Nanobody design against a YlbF family regulator from Limisphaerales

Target sequence: MSQSDAIGQKTRELCETILEDAGFKSAQQRIQAFLEDEKARTQYEEVVRLGQSLRRKQQFGEPLSEEEIEQFEKAREELLANEVARGFLDAQTELEEMRQAIQQQVALTMELGRMPTREDMDGCGCGSGCGCH

Starting nanobody sequence: EVQLVESGGGLVQPGGSLRLSCTASGMLLGMYNVGWYRQAPGNQRELAATITATGRIKYADSVKGRFTISRDKNTVYLQMNSLKPEDTAVYYCHLIDRFGLFSLEHYWGQGTQVTVSS

The two are predicted to dock like this:
Amino acid sequence: MSQSDAIGQKTRELCETILEDAGFKSAQQRIQAFLEDEKARTQYEEVVRLGQSLRRKQQFGEPLSEEEIEQFEKAREELLANEVARGFLDAQTELEEMRQAIQQQVALTMELGRMPTREDMDGCGCGSGCGCH
Amino acid sequence: EVQLVESGGGLVQPGGSLRLSCTASGMLLGMYNVGWYRQAPGNQRELAATITATGRIKYADSVKGRFTISRDKNTVYLQMNSLKPEDTAVYYCHLIDRFGLFSLEHYWGQGTQVTVSS
Repeated sequence: MSQSDAIGQKTRELCETILEDAGFKSAQQRIQAFLEDEKARTQYEEVVRLGQSLRRKQQFGEPLSEEEIEQFEKAREELLANEVARGFLDAQTELEEMRQAIQQQVALTMELGRMPTREDMDGCGCGSGCGCH
Repeated sequence: EVQLVESGGGLVQPGGSLRLSCTASGMLLGMYNVGWYRQAPGNQRELAATITATGRIKYADSVKGRFTISRDKNTVYLQMNSLKPEDTAVYYCHLIDRFGLFSLEHYWGQGTQVTVSS
């Protein structure tokens, strides 16, 4: 259909614009820097491993010692003091926000039959386009 | 299974204050972004405030200067001052948690009603 061809072309143009976006490039660079930084990766993996262990104990009703919780909190504090790790966490958030804004604008446009306002865009479309259920 | 439980809603007069709390059972020990959304009758759910794992905070323009988001280990707070009738809504806690290097999980609470009326 000719209208689907035009939509496809604009979609390709959107993707090209995303790739050229300074914020997108900056986020990718911070993610790459994290992946190349052994210390930051090790710190992140330690926090994840400790957190998953504690959550598993909670799931199975096992007691959590104060020492284990303090160990996790200390590891998390050390991770958040690492600028490369903070950059990674911030980049993930920025990319998720960009993805959600794009997805929501498309979904709301189709649902509302008009261009969404900024107030429309501030909400998560959990009932329709967000996939919350 | 993560559950988010909101509390602190209620009826308050214009100009009053409320403090909302959101507690995450079973998910307290992760790296998470968390925020508050609100939905008035007949409207779509909209962002009010967020705080990321690294401490970055954002507010909707309509609540800036009146609302303050904060967090401790397992609880996220929304302090709402100078409340207006337009703040009347169900307030939902939203959490994005990380279980792995690139794994993100989204969770929503059941909501707590805030009513600002004379």

The site is a largely helical face of the target, combining nonpolar residues such as V47, F72 and L89 with charged ones such as R55, D90 and E96. Nanobody residues are numbered sequentially, without an antibody scheme, and every replacement is in the nanobody. All structures and binding outcomes here are computed, and none is measured.

The first round tries R56K/G100T, and the predicted interaction gains strength over the starting design. In CDR2, K56 keeps the salt bridge to target D90 and gives up the one to E94. In CDR3, T100 makes the same backbone hydrogen bond to target Y44 as glycine did. These contacts do not explain the gain, but both replacements carry forward into the current lead.

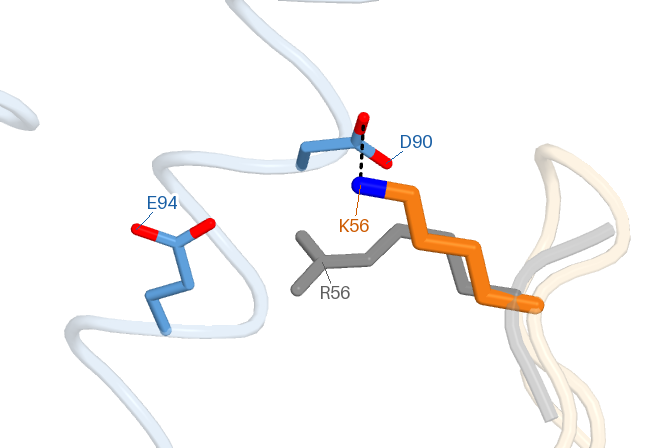
R56K is shown beside target D90 and E94, with the old side chain gray, the new one orange and target residues blue. Here and below, any dashes link polar atoms that lie close in one sampled model; only those that persist from model to model count as bonds in the text.

With Y32W/K58R/F99H, the binder is predicted to hold the target about as well as the current lead, which stays. Position 32 in CDR1 loses its hydrogen bond to target R55, while H99 forms one where phenylalanine lay against that arginine. Binder R58 turns a marginal contact with target E97 into a salt bridge. The gains and losses may cancel.

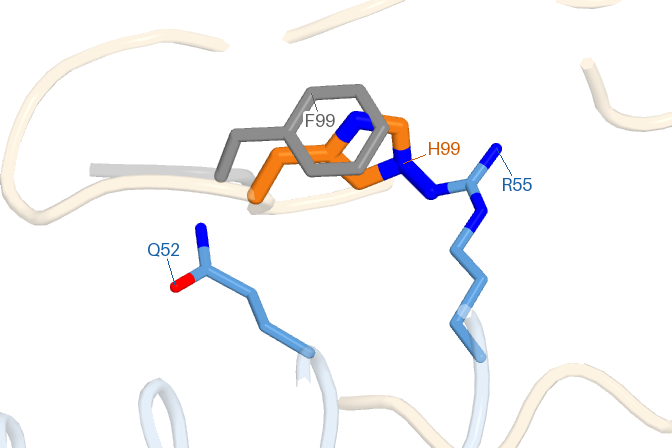
F99H is shown with target Q52 and R55.

For G26R/L101R/F102L, the predicted outlook is negative. The pose shifts and binder R26 reaches target Q58, but CDR3 loses the nonpolar contacts that L101 made with target F34, Y44 and F88, and F102 with L35 and F88. A charged arginine and a smaller leucine are probably poor substitutes on that hydrophobic surface.

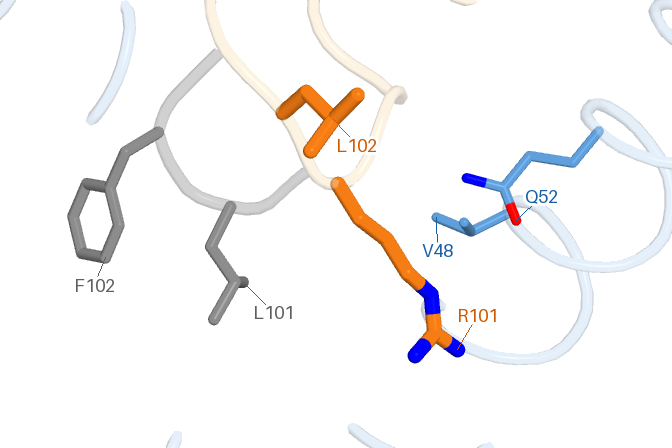
L101R and F102L appear near target V48 and Q52, with the old binder laid onto the new pose.

L28R/L29Q sharply weakens predicted affinity, and the variant cannot be placed reliably on the target. In the current lead, L28 makes a backbone hydrogen bond to target R76, and L29 rests against target L54, R55 and F72. Making both CDR1 leucines polar plausibly removes a hydrophobic anchor, though there is no dependable structure to confirm this.

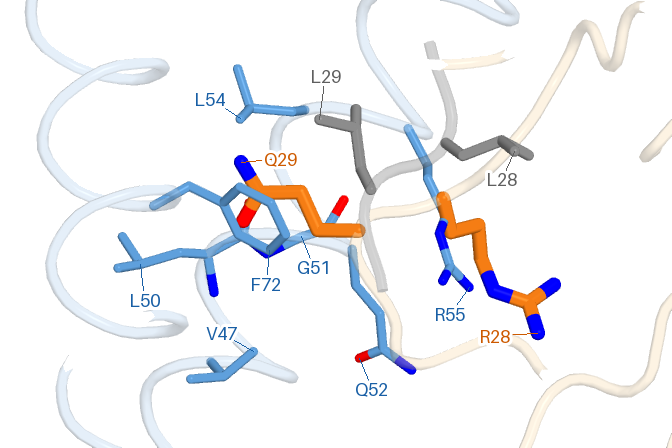
L29Q and L28R appear near target L54, R55 and F72, with the variant laid onto the earlier design's pose.

The R98L/H106G form is predicted to perform worse than the current lead. Binder R98 hydrogen-bonded to target Q92, T93 and the L89 backbone, whereas leucine only leans on T93. Glycine at 106 gives up the histidine's hydrogen bond and packing with target E96, and the pose shifts. Either CDR3 change could be responsible.

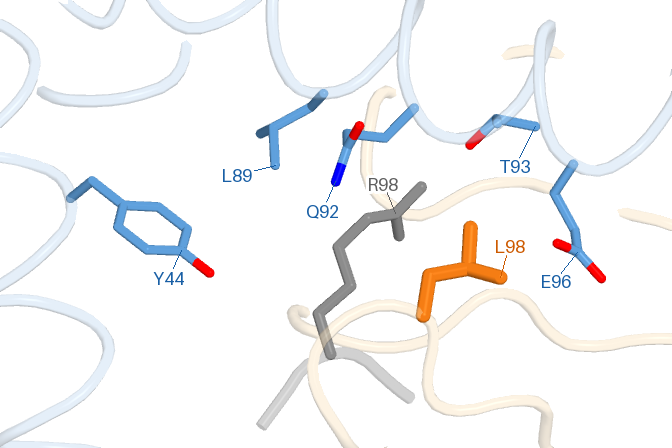
R98L is shown with target L89, Q92 and T93.

Next is Y32H/T54P, which is predicted to be a much looser binder. H32 only grazes target R55, where tyrosine made a hydrogen bond. Binder T54 touched target R86, L89 and D90 and hydrogen-bonded to both R86 and D90; proline, lacking a hydroxyl and a backbone NH, keeps only the L89 contact. The bond from position 32 was lost earlier without a net cost, so T54P is the likelier cause.

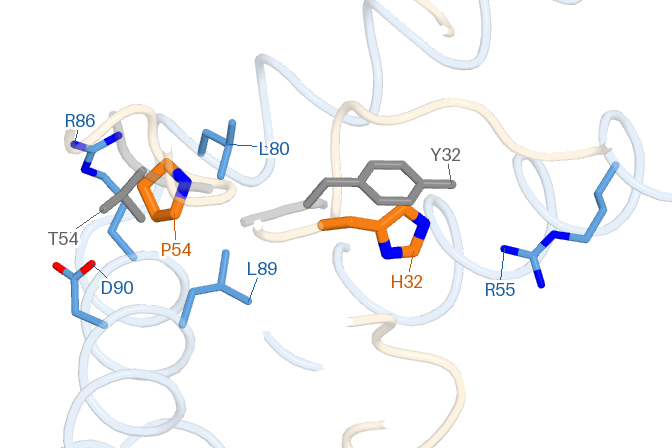
T54P and Y32H are shown with target R55, R86, L89 and D90.

The modelled interaction of L28T/T54W/R98K loses a great deal of strength. The binder takes a different pose, with W54 against target V47, L79, L80 and L89 and T28 against I69, F72 and E73. The threonine's bonds to target R86 and D90 are gone, and K98 holds no lasting contact. The new packing apparently cannot make up for what is displaced.

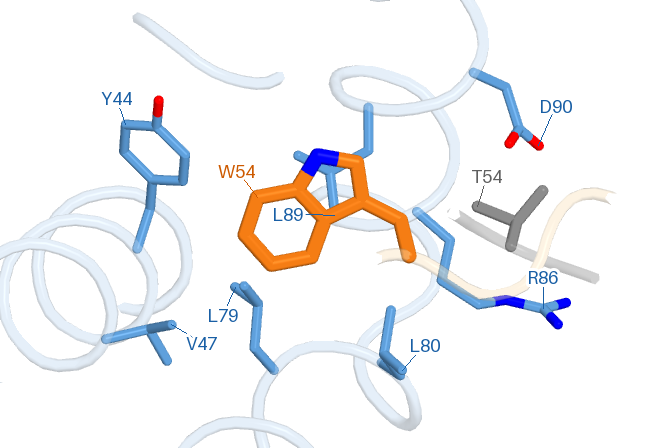
T54W is shown among target V47, L79, L80, R86, L89 and D90.

With A53V/R98M, the binder is predicted to grip the target more tightly, and it becomes the current lead. In CDR2, alanine only brushed target L80, while valine sits against L89. M98 drops the arginine's hydrogen bonds and lies loosely near target Y44, L89, Q92 and T93. The pose shifts, bringing binder L28 to target I69 and M31 to F72. A better nonpolar fit may explain the gain, but neither replacement is tested alone.

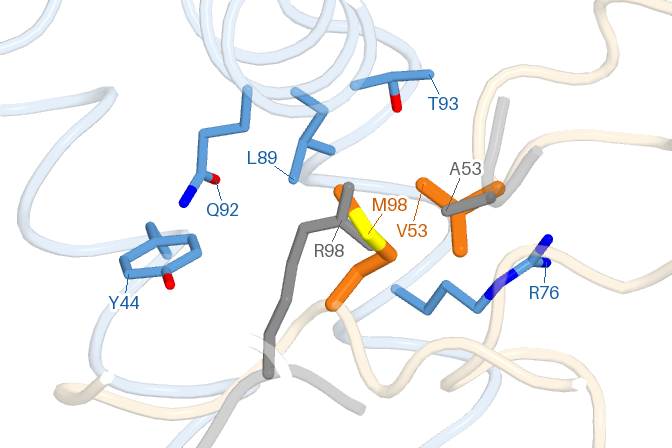
R98M and A53V are shown with target Y44, L89, Q92 and T93.

The predicted outlook for M31E/M98S/H106N is strongly negative. E31 forms a salt bridge with target R55 but abandons methionine's contact with F72. S98 makes almost no contact, and N106 loses target E96. As the pose shifts, binder F99 and L101 also leave target V48. The new charge pair seems a poor trade for so much packing.

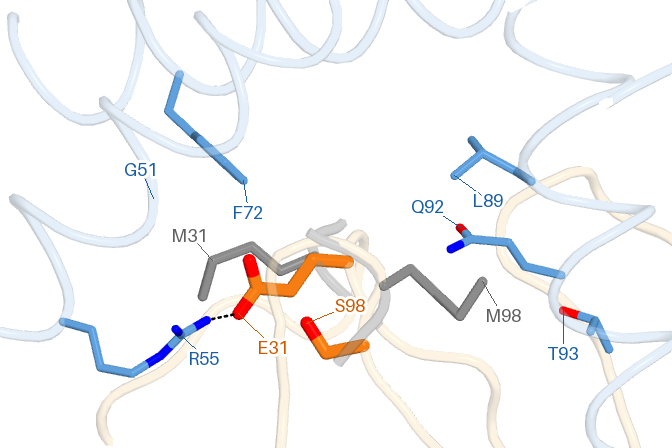
M31E and M98S are shown with target R55, F72, L89 and Q92.

M31I/M98F leaves predicted affinity about as it is, and neither replacement is kept. In a shifted pose, I31 moves from target R55 and F72 to Y44, V47 and L89. F98 lies against target L89 and Q92 and makes a backbone hydrogen bond to Y44, while binder L28 loses target I69 and F72. One set of nonpolar contacts appears to stand in for another.

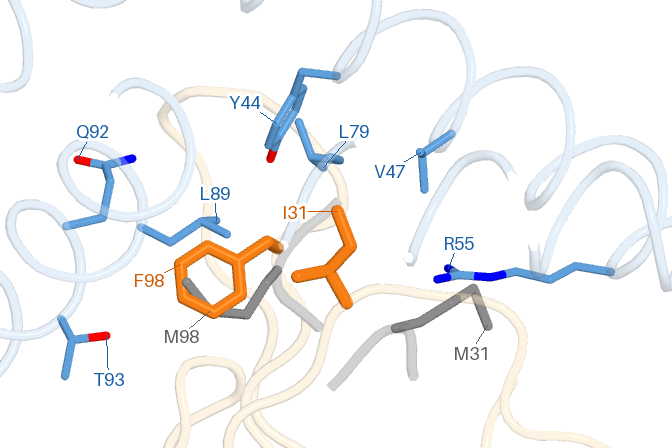
M31I and M98F are shown with target Y44, V47, L89 and Q92.

The V53W/F99I/H106S form is expected to perform far worse than the current lead. Binder F99 had occupied a hydrophobic patch formed by target Y44, V47, V48, L79 and L89. Now W53 takes much of that patch, and I99 lies by target G51, Q52 and R55. S106 swaps target E96 for the backbone of S128. The pose shifts, and tryptophan reaching in from CDR2 apparently does not compensate for the CDR3 losses.

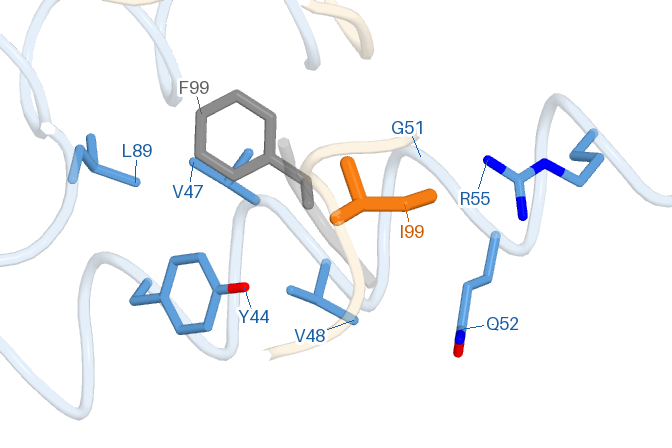
F99I is shown with target Y44, V47, V48, Q52, R55 and L89.

The following round tests L28I/K56R, predicted to bind as tightly as the current lead, which stays. Isoleucine meets target I69 and F72 just as leucine did. R56 keeps target D90 and regains the salt bridge to E94, without evident benefit.

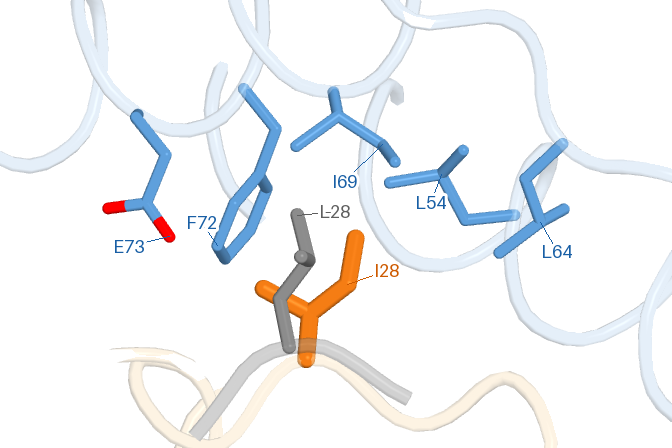
L28I is shown with target L54, I69 and F72.

The predicted interaction of M31V/F99Y loses much of its strength. The shorter V31 keeps target F72 but no longer reaches R55. Y99 touches the same hydrophobic patch as phenylalanine, yet the backbone hydrogen bonds from position 99 to target R55 and from T100 to target Y44 disappear. A hydroxyl may be awkward in this nonpolar setting, though the contacts only partly explain so large a drop.

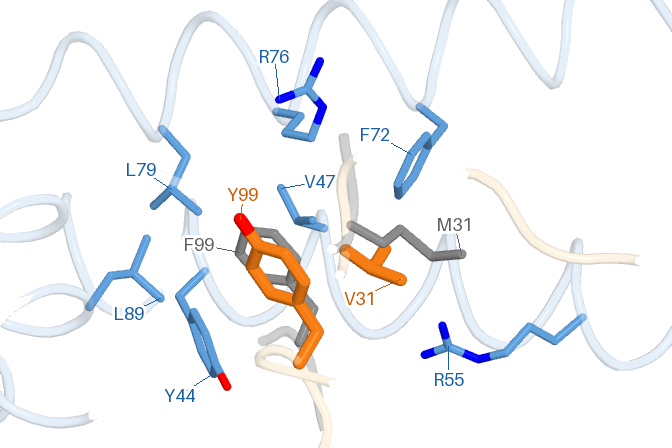
F99Y and M31V are shown with target Y44, V47, R55, F72 and L89.

With G30E/K56T, predicted binding matches the current lead, so the pair is not adopted. E30 keeps the backbone hydrogen bond to target R76 and adds packing, but brings its negative charge close to target E73. T56 loses the salt bridge to target D90, while framework K73 gains one to target E73. The bridge from position 56 looks dispensable.

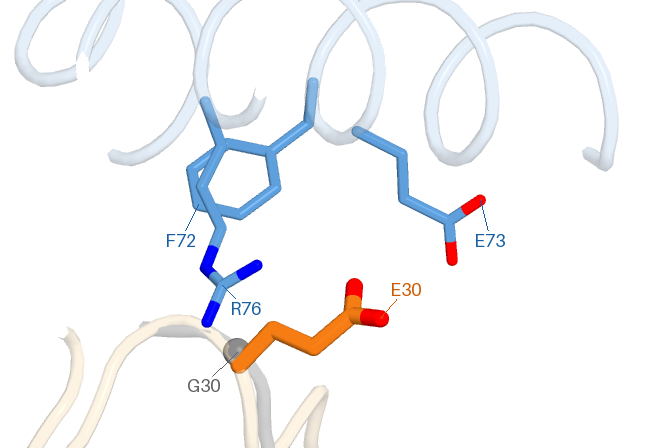
G30E is shown with target F72, E73 and R76.

For V34A/K56R/M98R, the computed outlook is strongly negative. Binder position 34 has no stable target contact before or after. R56 moves from target D90 to E94 and E97, and R98 hydrogen-bonds to target R55 and Q92. Meanwhile, binder N33, V53 and T100 lose their contacts with target T93, L89 and Y44, respectively. Since K56R was tolerated earlier, suspicion falls on the restored R98 or on alanine supporting the fold less well than valine.

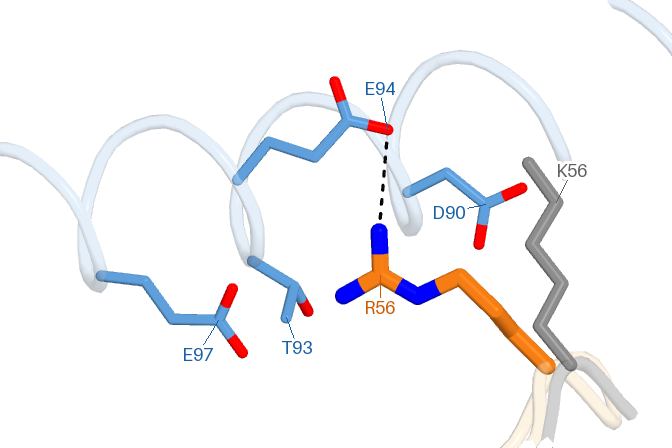
K56R is shown with target D90, E94 and E97.

K56Y/D97E leaves expected affinity essentially unchanged, and the current lead stands. Y56 loses hold of target D90, again suggesting that this bridge is optional. In a shifted pose, the longer glutamate at binder position 97 keeps the salt bridge to target R55 and also lies against that side chain.

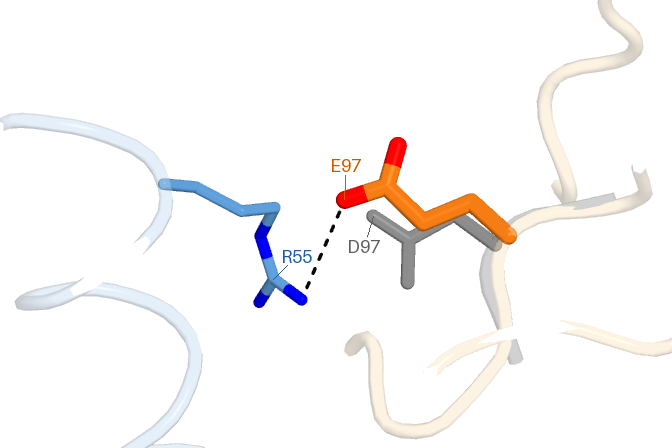
D97E is shown with target R55.

The L28Y/I96L/D97L form is predicted to perform better than the current lead, and replaces it. Y28 keeps target I69 and F72, extends to L54, and both touches and hydrogen-bonds to E73. Binder L96 meets target E96, where isoleucine had no lasting contact. L97 trades the salt bridge with target R55 for packing, plausibly along the arginine's aliphatic stem. The pose shifts and binder F99 gains target F72. Broader packing is a likely explanation, but the credit belongs to the replacements together.

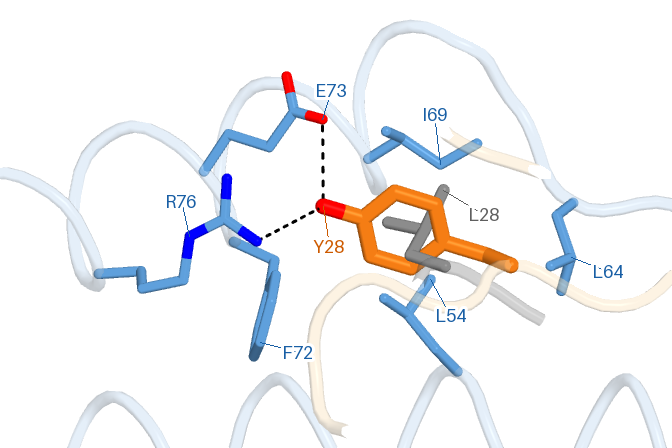
L28Y is shown with target L54, I69, F72 and E73.

Y28P/M98E/F99Y is predicted to be a looser binder than the current lead. P28 keeps target L54 and F72 but loses I69 and E73. E98 gains hydrogen bonds to target Y44, Q92 and T93, while Y99 withdraws from V47, L79 and L89 toward Q52 and R55. In the shifted pose, binder V53 also leaves target L89. The added polar contacts apparently do not repay the lost packing.

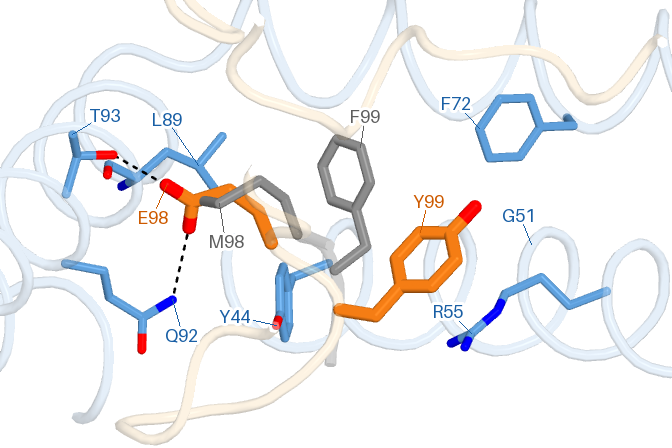
F99Y and M98E are shown with target Y44, R55, F72, Q92 and T93.

The best design overall carries L28Y/A53V/R56K/I96L/D97L/R98M/G100T. It is predicted to bind far better than the starting nanobody, and its interface is modelled with confidence.

Final sequence: EVQLVESGGGLVQPGGSLRLSCTASGMYLGMYNVGWYRQAPGNQRELAATITVTGKIKYADSVKGRFTISRDKNTVYLQMNSLKPEDTAVYYCHLLLMFTLFSLEHYWGQGTQVTVSS

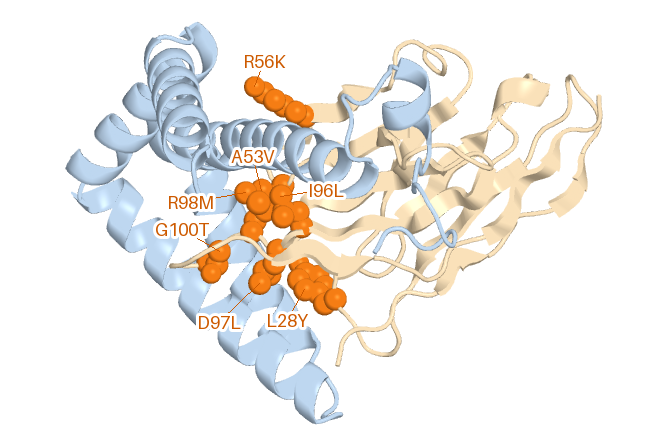
The whole final complex is shown with the target pale blue, the binder pale orange and the side chains that differ from the start as orange spheres.

For this target, the predictions favor broad nonpolar packing edged by hydrogen bonds. Binder F99 covers the patch around target Y44, V47, V48, L79 and L89, with V53 also meeting L89. Histidine at 99 was tolerated in an earlier pose, but every variant with tyrosine or isoleucine there fared worse. In CDR1, the favored residues are tyrosine at 28, spanning target L54, I69, F72 and E73, and methionine or isoleucine at 31. Leucines suit binder positions 96 and 97, as does methionine or phenylalanine at 98. The polar side chains to preserve are binder T54, against target R86 and D90, and H106, against target E96, since every variant replacing either was predicted to bind less well.

Extra salt bridges brought no clear predicted reward, and binder position 56 accepts several kinds of side chain. The predictions argue against making binder L28 and L29 polar together, putting charge at 31 or 101, and placing tryptophan at 53 or 54. Because the replacements were always tried in combination, these preferences for individual positions remain inferences.